User: The target is a DUF4156 domain-containing protein from Shewanella: MLLALVGLSACASNEPVLQSRINEAYDFEVTHCDSFAMVTGMGAGNAPLRAAKESAKTQGESLQGSHIVWLQEDQFDHGNRARVIAIVYKCLQ
The starting antibody Fv is: VH: QVQLVQSGAEVKKPGASVKVSCKAFGYTFTSFVMHWVRQAPGQGLEWVGWIIPADGYANYAQKFQGRVTMTRDTSISTAYMELSRLRSDDTAVYYCARELEHAPTPGIWGQGTMVTVSS VL: DIQMTQSPSSVSASVGDRVTIACRASESIQVLLNWYQQRPGKAPQLLIYAAHLLHSGVPSRFSGSGSGTDFTLTINSLQPEDFATYYCQQEYQLPETFGGGTKLEIK

Modelled complex:
């Protein structure tokens, strides 16, 4: 049965890892959640703050957090570097 | 077995310089920011600055700007703090401290290096 | 610079007591507040970060609370090894700054 072989191949090739990105939130949006970790991100280049935030979000995602709340967003070295600090939450719903 | 081991006590005269070392063990030295904090005898803790070992960028507290230089040698996993034009009020224990894995918090401390400045 | 004010500067207590130490920031630091313990002749040791997160290996009798400008460290059922000096520290803004310390002494 050709359809059975195509179905198995299509399922394997068309089952990408669908991962929800960690949600950015304000502290008032996560009052019902458990904060369980802090993360930091460092960034440089053309958009250092964006790079720093992506780094911190990746760390929060690796810790299986659902929401991230920014606590501090610093730029330094004449705006060529950024550091962010965030709290990671687990929101069950 | 993460550990920070600092160089031994130093006695200096006013106007001299001192260079304190902090050797890292048990982790990837270039992956973590290193802080320097000092404590004068009988006094509290004072932040001196930090260094990013991967590229050597350092940030200093304003009161030390121009007198402190933080460097590192990644081949031997060692951070350095040099303080110049020493005065008697620079007499203190100098600590290195590594950040936690996921926080900017100094969480792993060296044993401290006593620097005494006296005439 | 953000000034950190601790109170009291010293406290006498007995084993088994509950002790609360206060720390106040001169402006909001959100939850970016750490607590350290320092025994005489030793380096500081981290107890709590992010105002309430317990560092690995720290006994559960230690707890932290607060946000904004007012923070507390609580030690429930004081043990002989808890007699030390305690420091708060903010990491919201450079330069990082420490409180003046609270010396916890045996009564």
């Amino acid at each position: 049965m050709l359809l059975a072989l195509v179905g198995l191949s299509a399922c394997a090739s068309n089952e990408p890892v669908l991962q929800s990105r960690i949600n950015e939130a304000y502290d008032f949006e996560v009052t019902h959640c458990d904060s369980f970790a802090m993360v930091t991100g460092m960034g440089a280049g053309n958009a250092p703050l964006r790079a720093a935030k992506e780094s911190a979000k990746t760390q929060g995602e690796s810790l299986q957090g659902s929401h991230i709340v920014w606590l501090q967003e610093d730029q330094f070295d004449h705006g060529n570097r950024a550091r962010v600090i965030a709290i990671v939450y687990k929101c069950l719903q | 077995q993460v550990q920070l081991v600092q160089s031994g006590a130093e006695v200096k005269k006013p106007g001299a310089s001192v260079k304190v070392s902090c050797k890292a063990f048990g982790y990837t030295f270039t992956s973590f920011v290193m802080h320097w904090v000092r404590q004068a005898p009988g006094q509290g803790l004072e932040w001196v600055g930090w260094i990013i070992p991967a590229d050597g960028y350092a940030n200093y507290a304003q009161k030390f700007q121009g007198r402190v230089t933080m460097t590192r040698d990644t081949s031997i996993s060692t951070a350095y703090m040099e303080l110049s034009r020493l005065r008697s009020d620079d007499t203190a224990v100098y600590y290195c401290a590594r950040e936690l894995e996921h926080a900017p918090t100094p969480g792993i401390w060296g044993q401290g290096t006593m620097v005494t400045v006296s005439s | 610079d953000i000034q950190m004010t601790q109170s009291p500067s010293s406290v006498s207590a007995s084993v088994g007591d509950r002790v609360t130490i206060a720390c106040r920031a001169s402006e909001s630091i959100q939850v970016l507040l750490n607590w350290y313990q320092q025994r005489p002749g030793k380096a500081p040791q981290l107890l709590i970060y992010a105002a309430h997160l317990l560092h690995s290996g720290v006994p559960s009798r230690f707890s932290g609370s607060g946000s904004g400008t007012d923070f507390t460290l609580t030690i429930n059922s004081l043990q002989p090894e808890d007699f030390a000096t305690y420091y708060c520290q903010q990491e919201y803004q450079l330069p990082e700054t420490f409180g003046g310390g609270t010396k916890l002494e045996i009564k």
Where do they meet?

Expert: Mostly along the target's strands. Heavy CDR2 covers target F76 and R81, heavy CDR3 lies near T40 and R83, and the light chain covers A37, M38, L71 and Q72. Numbering is sequential along each chain. All structures and effects on binding are computed predictions, not measurements.

User: Which binds more strongly, light Q30S/E96Y or the start?

Expert: The variant is predicted to be stronger and becomes the incumbent, the best so far. Light S30 gives up glutamine's hydrogen bond to the target L71 backbone, while light Y96 grazes target R83, where glutamate had no steady contact. These contacts don't explain the gain.

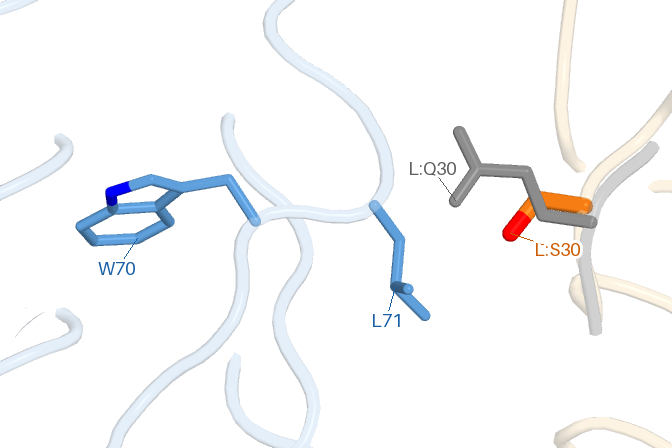
Light Q30S beside target W70 and L71, with the old side chain gray, the new orange and target residues blue. Here and below, any dashes link polar atoms that lie close in one sampled model; some don't hold up in repeat predictions, and the text doesn't count them.

User: Would heavy H102L with light S30F make the complex more or less stable?

Expert: Far less stable, by prediction. Heavy L102 rests against target L63 but loses histidine's hydrogen bonds to Q59 and the T40 backbone, suggesting a need for polarity here. Light F30 finds no steady partner.

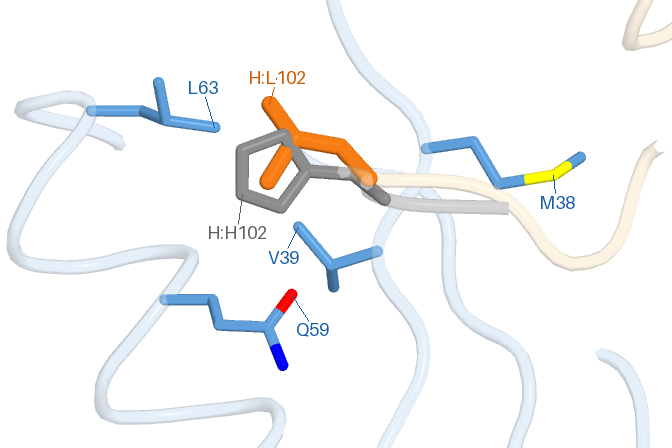
Heavy H102L among target M38, V39, Q59 and L63.

User: Is heavy P104E with light L53F worth pursuing?

Expert: Yes, it is predicted to bind better, and both mutations carry forward. Heavy E104 trades proline's packing on target I85 for a backbone hydrogen bond with T40 and a salt bridge to R83, which heavy E99 relinquishes. Light F53 spreads across target S35, F36, A37 and I87, where leucine covered only A37. Either could account for the gain.

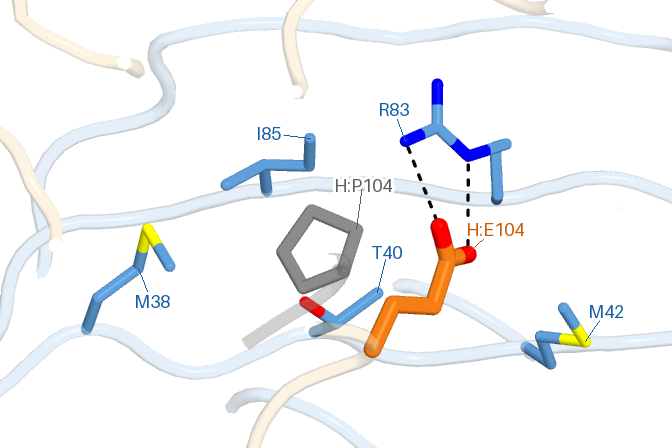
Heavy P104E near target T40, R83 and I85.

User: How does heavy Y57R/E104V rank against the incumbent?

Expert: The incumbent is predicted to bind far more strongly. The variant cannot be placed reliably, so its contacts are unknown. It removes the tyrosine lying against target F76, D77 and R81, and the charge paired with R83.

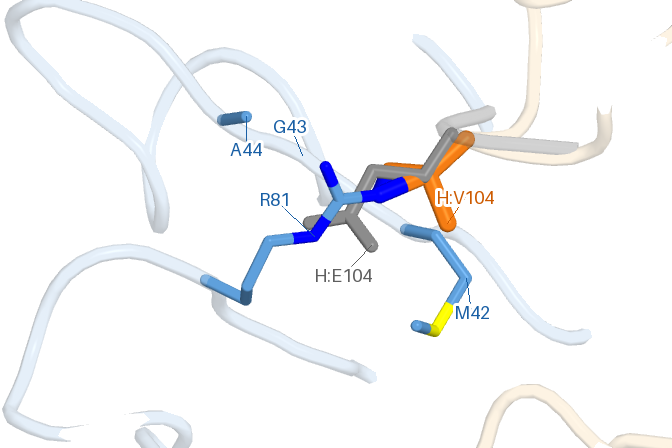
Heavy E104V near target M42 and R81, with the old binder overlaid on the new pose.

User: What happens to stability with heavy N59M and light P95H?

Expert: The modelled complex is more stable, making this the incumbent. Heavy M59 packs against target F76, which asparagine only brushed; a flexible, nonpolar side chain plausibly suits that ring. Light H95 makes no steady contact, but neighboring L94 now meets target D74 and F76, and light Y92 adds a hydrogen bond to Q72. Either mutation may contribute.

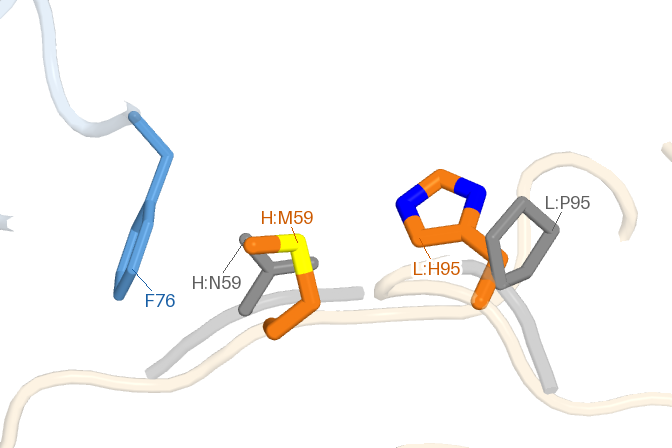
Heavy N59M and light P95H with target F76.

User: Does heavy E104P/P106M merit pursuing?

Expert: Not for binding, which is predicted to be about unchanged, so the incumbent stays. Heavy P104 replaces glutamate's polar bonds with packing on target T40 and I85, while heavy 106 has no steady contact either way. The salt bridge to R83 therefore seems dispensable.

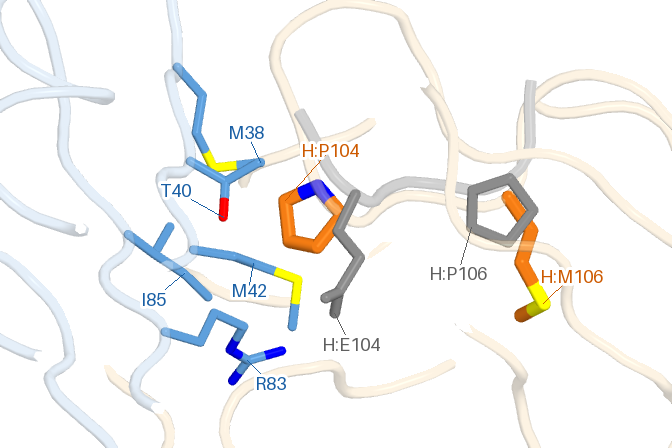
Heavy E104P/P106M with target T40, R83 and I85.

User: Which is stronger, heavy D55I/Y57W or the incumbent?

Expert: The incumbent, by a wide predicted margin. No trustworthy pose emerges. Isoleucine cannot keep heavy D55's salt bridge to target R81, and tryptophan may fit poorly in tyrosine's place.

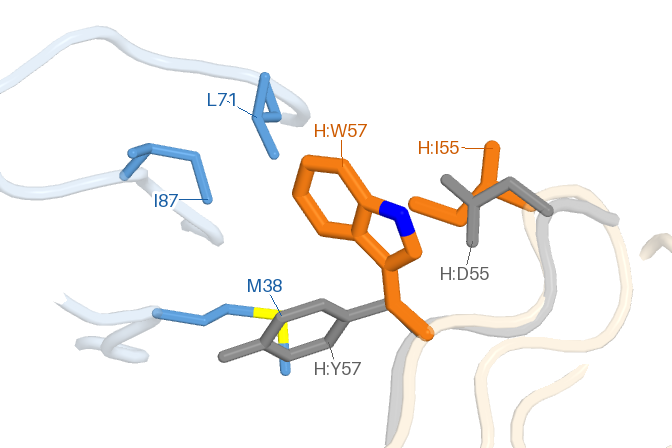
Heavy D55I/Y57W near target M38, L71 and I87, with the old binder overlaid on the new pose.

User: Would heavy A103G with light Y96W raise or lower stability?

Expert: Computed stability falls sharply. Both original residues touched the target only lightly; now heavy G103 grazes target F36 and light W96 has no steady partner. The pose shifts, breaking heavy CDR3's hydrogen bonds to target T40 and Q59. Glycine's flexibility or tryptophan's bulk could be responsible.

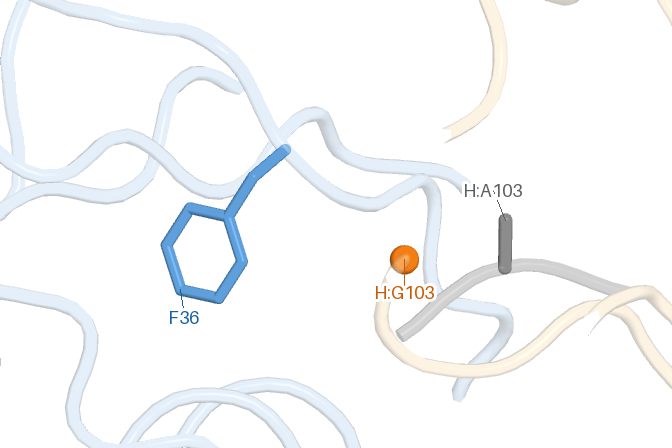
Heavy A103G near target F36, with the old binder overlaid on the new pose.

User: Is heavy H102L with light Q93D a step worth taking?

Expert: No, predicted binding is worse. Light 93 skims target R83 before and after. Heavy L102 loses the bonds to target T40 and Q59, the binder moves, and heavy E104 lets go of T40 and R83. Two setbacks involving H102L suggest histidine matters, though neither isolates it.

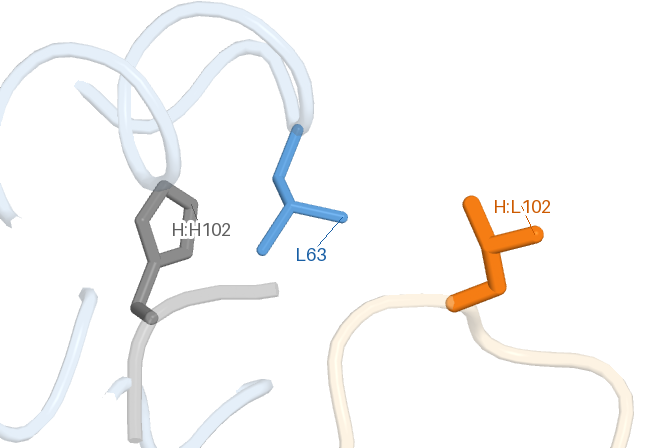
Heavy H102L near target L63, with the old binder overlaid on the new pose.

User: How does heavy Y57R/A103T compare with the incumbent?

Expert: It is predicted to be far weaker, with no dependable pose to interpret. Arginine at heavy 57 may be unwelcome beside positive target R81, and threonine may crowd the spot where alanine skimmed M38 and T40.

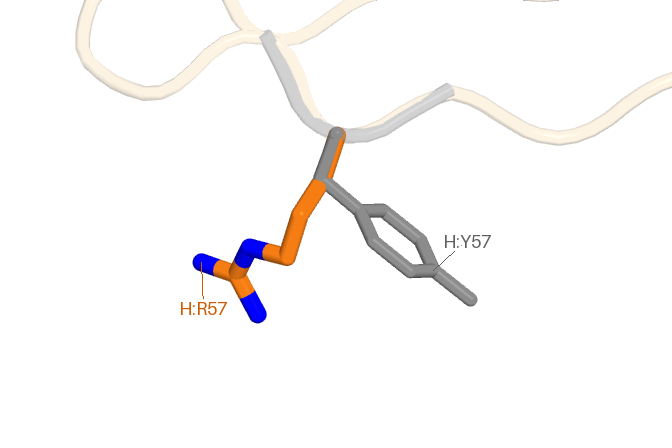
Heavy Y57R, with the old binder overlaid on the new pose and no target residue close enough to draw.

User: Is the complex more or less stable with light E91Y/Y92Q?

Expert: Much less stable, as modelled. Both positions keep their backbone hydrogen bonds, and light Y91 adds packing on target I85. However, light 92 loses its other hydrogen bond to Q72, and heavy H102 its bond to Q59. Light-chain packing on target I87 and D74 also lapses, so the disturbance seems to spread.

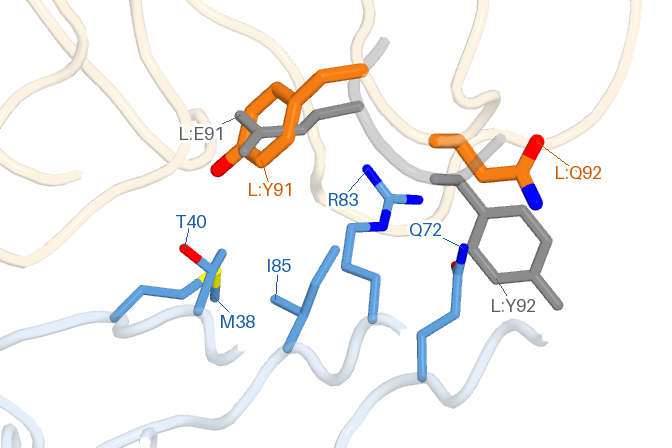
Light E91Y/Y92Q among target Q72, R83 and I85.

User: Is heavy Y57D with light F53I worth following up?

Expert: No, it is expected to bind far worse. Heavy D57 forms a salt bridge with target R81, but abandons F76 and sits near the like charge of D77. Light I53 keeps target F36 and A37 while losing S35 and I87. The new charge pair apparently cannot make up for two aromatic rings.

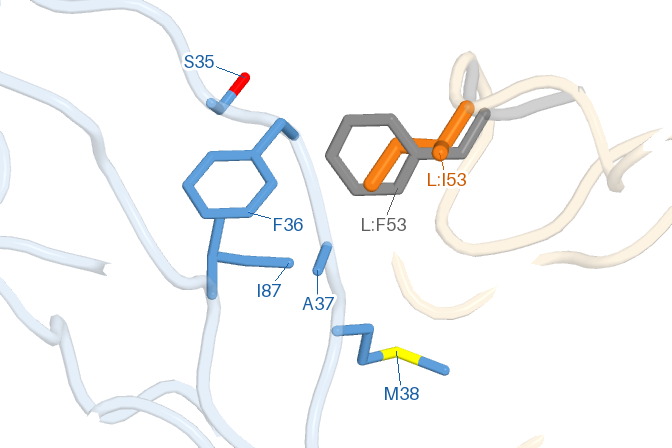
Light F53I beside target S35, F36, A37 and I87.

User: Where does heavy D55M with light L94N rank?

Expert: Far below the incumbent in predicted binding. Its placement is uncertain, but it removes the charge facing target R81 and the leucine lying against D74, F76 and R83. Either loss could matter.

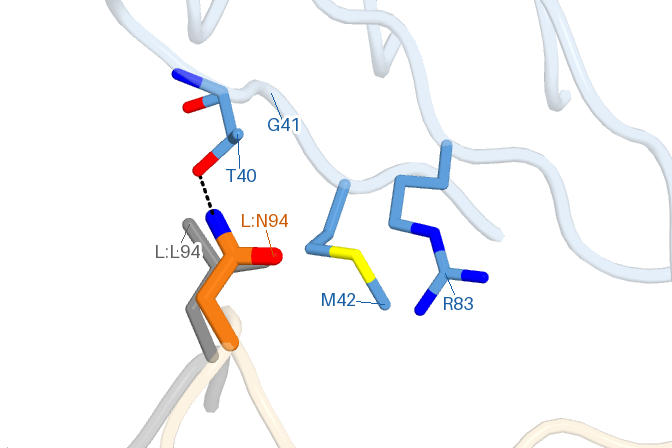
Light L94N near target T40, M42 and R83, with the old binder overlaid on the new pose.

User: How would heavy E104K with light F53V affect stability?

Expert: The complex is predicted to be less stable. Heavy K104 lies against target T40 and M42 but cannot pair with R83, and the smaller light V53 loses phenylalanine's contacts. Since proline seems tolerated at heavy 104, the missing salt bridge alone is an unlikely explanation.

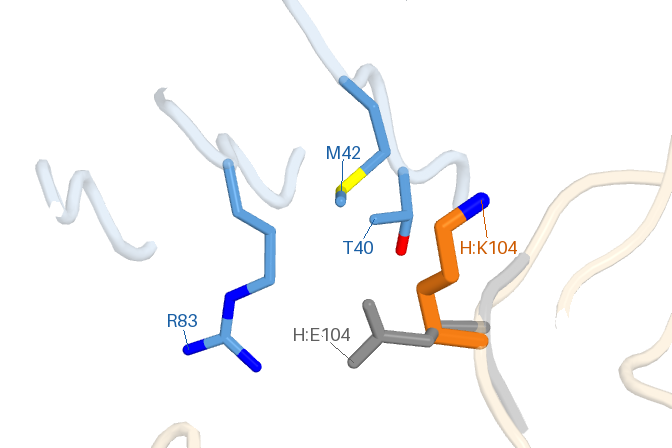
Heavy E104K beside target T40, M42 and R83.

User: Is heavy M59V/H102S worth pursuing?

Expert: No, modelled binding is worse. Heavy V59 no longer reaches target F76, and heavy S102 loses the bonds to T40 and Q59. The pose shifts and heavy E104 disengages. Both replacements may be too short.

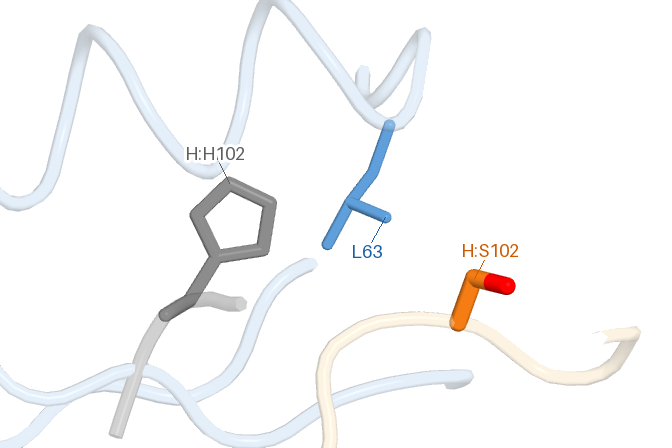
Heavy H102S near target L63, with the old binder overlaid on the new pose.

User: Which design is best overall?

Expert: The one carrying heavy N59M/P104E and light Q30S/L53F/P95H/E96Y. It has a confidently modelled interface and is predicted to bind far better than the start.
Its sequence is: VH: QVQLVQSGAEVKKPGASVKVSCKAFGYTFTSFVMHWVRQAPGQGLEWVGWIIPADGYAMYAQKFQGRVTMTRDTSISTAYMELSRLRSDDTAVYYCARELEHAETPGIWGQGTMVTVSS VL: DIQMTQSPSSVSASVGDRVTIACRASESISVLLNWYQQRPGKAPQLLIYAAHFLHSGVPSRFSGSGSGTDFTLTINSLQPEDFATYYCQQEYQLHYTFGGGTKLEIK

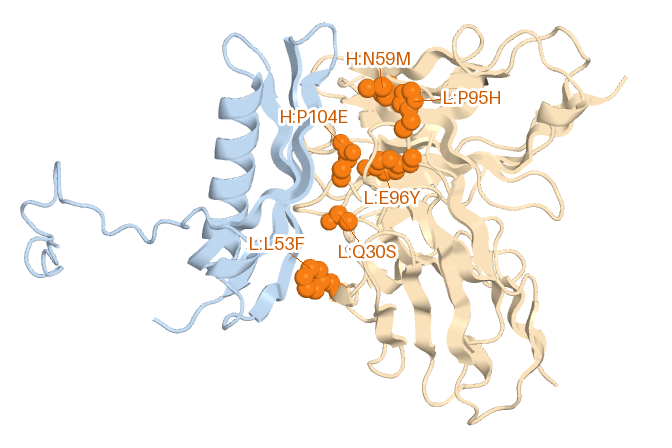
The final complex, with the target pale blue, the binder pale orange and side chains that differ from the start as orange spheres.

User: What does this target want from a binder?

Expert: Mutations come in pairs here, so individual preferences are inferred. Around target F76 and R81, the predictions favor an acid at heavy 55, tyrosine at heavy 57, and nonpolar packing from heavy W50, heavy M59 and light L94. Along target T40, they favor histidine at heavy 102, which also bonds to Q59, and glutamate or proline at heavy 104. They also favor an aromatic ring at light 53 over target S35 to A37, and light Y92 against Q72.

They disfavor charge at heavy 57, nonpolar replacements for heavy D55, leucine or serine at heavy 102, and smaller side chains at light 53. Variants that replace heavy A103, or put valine or lysine at heavy 104, also fare poorly.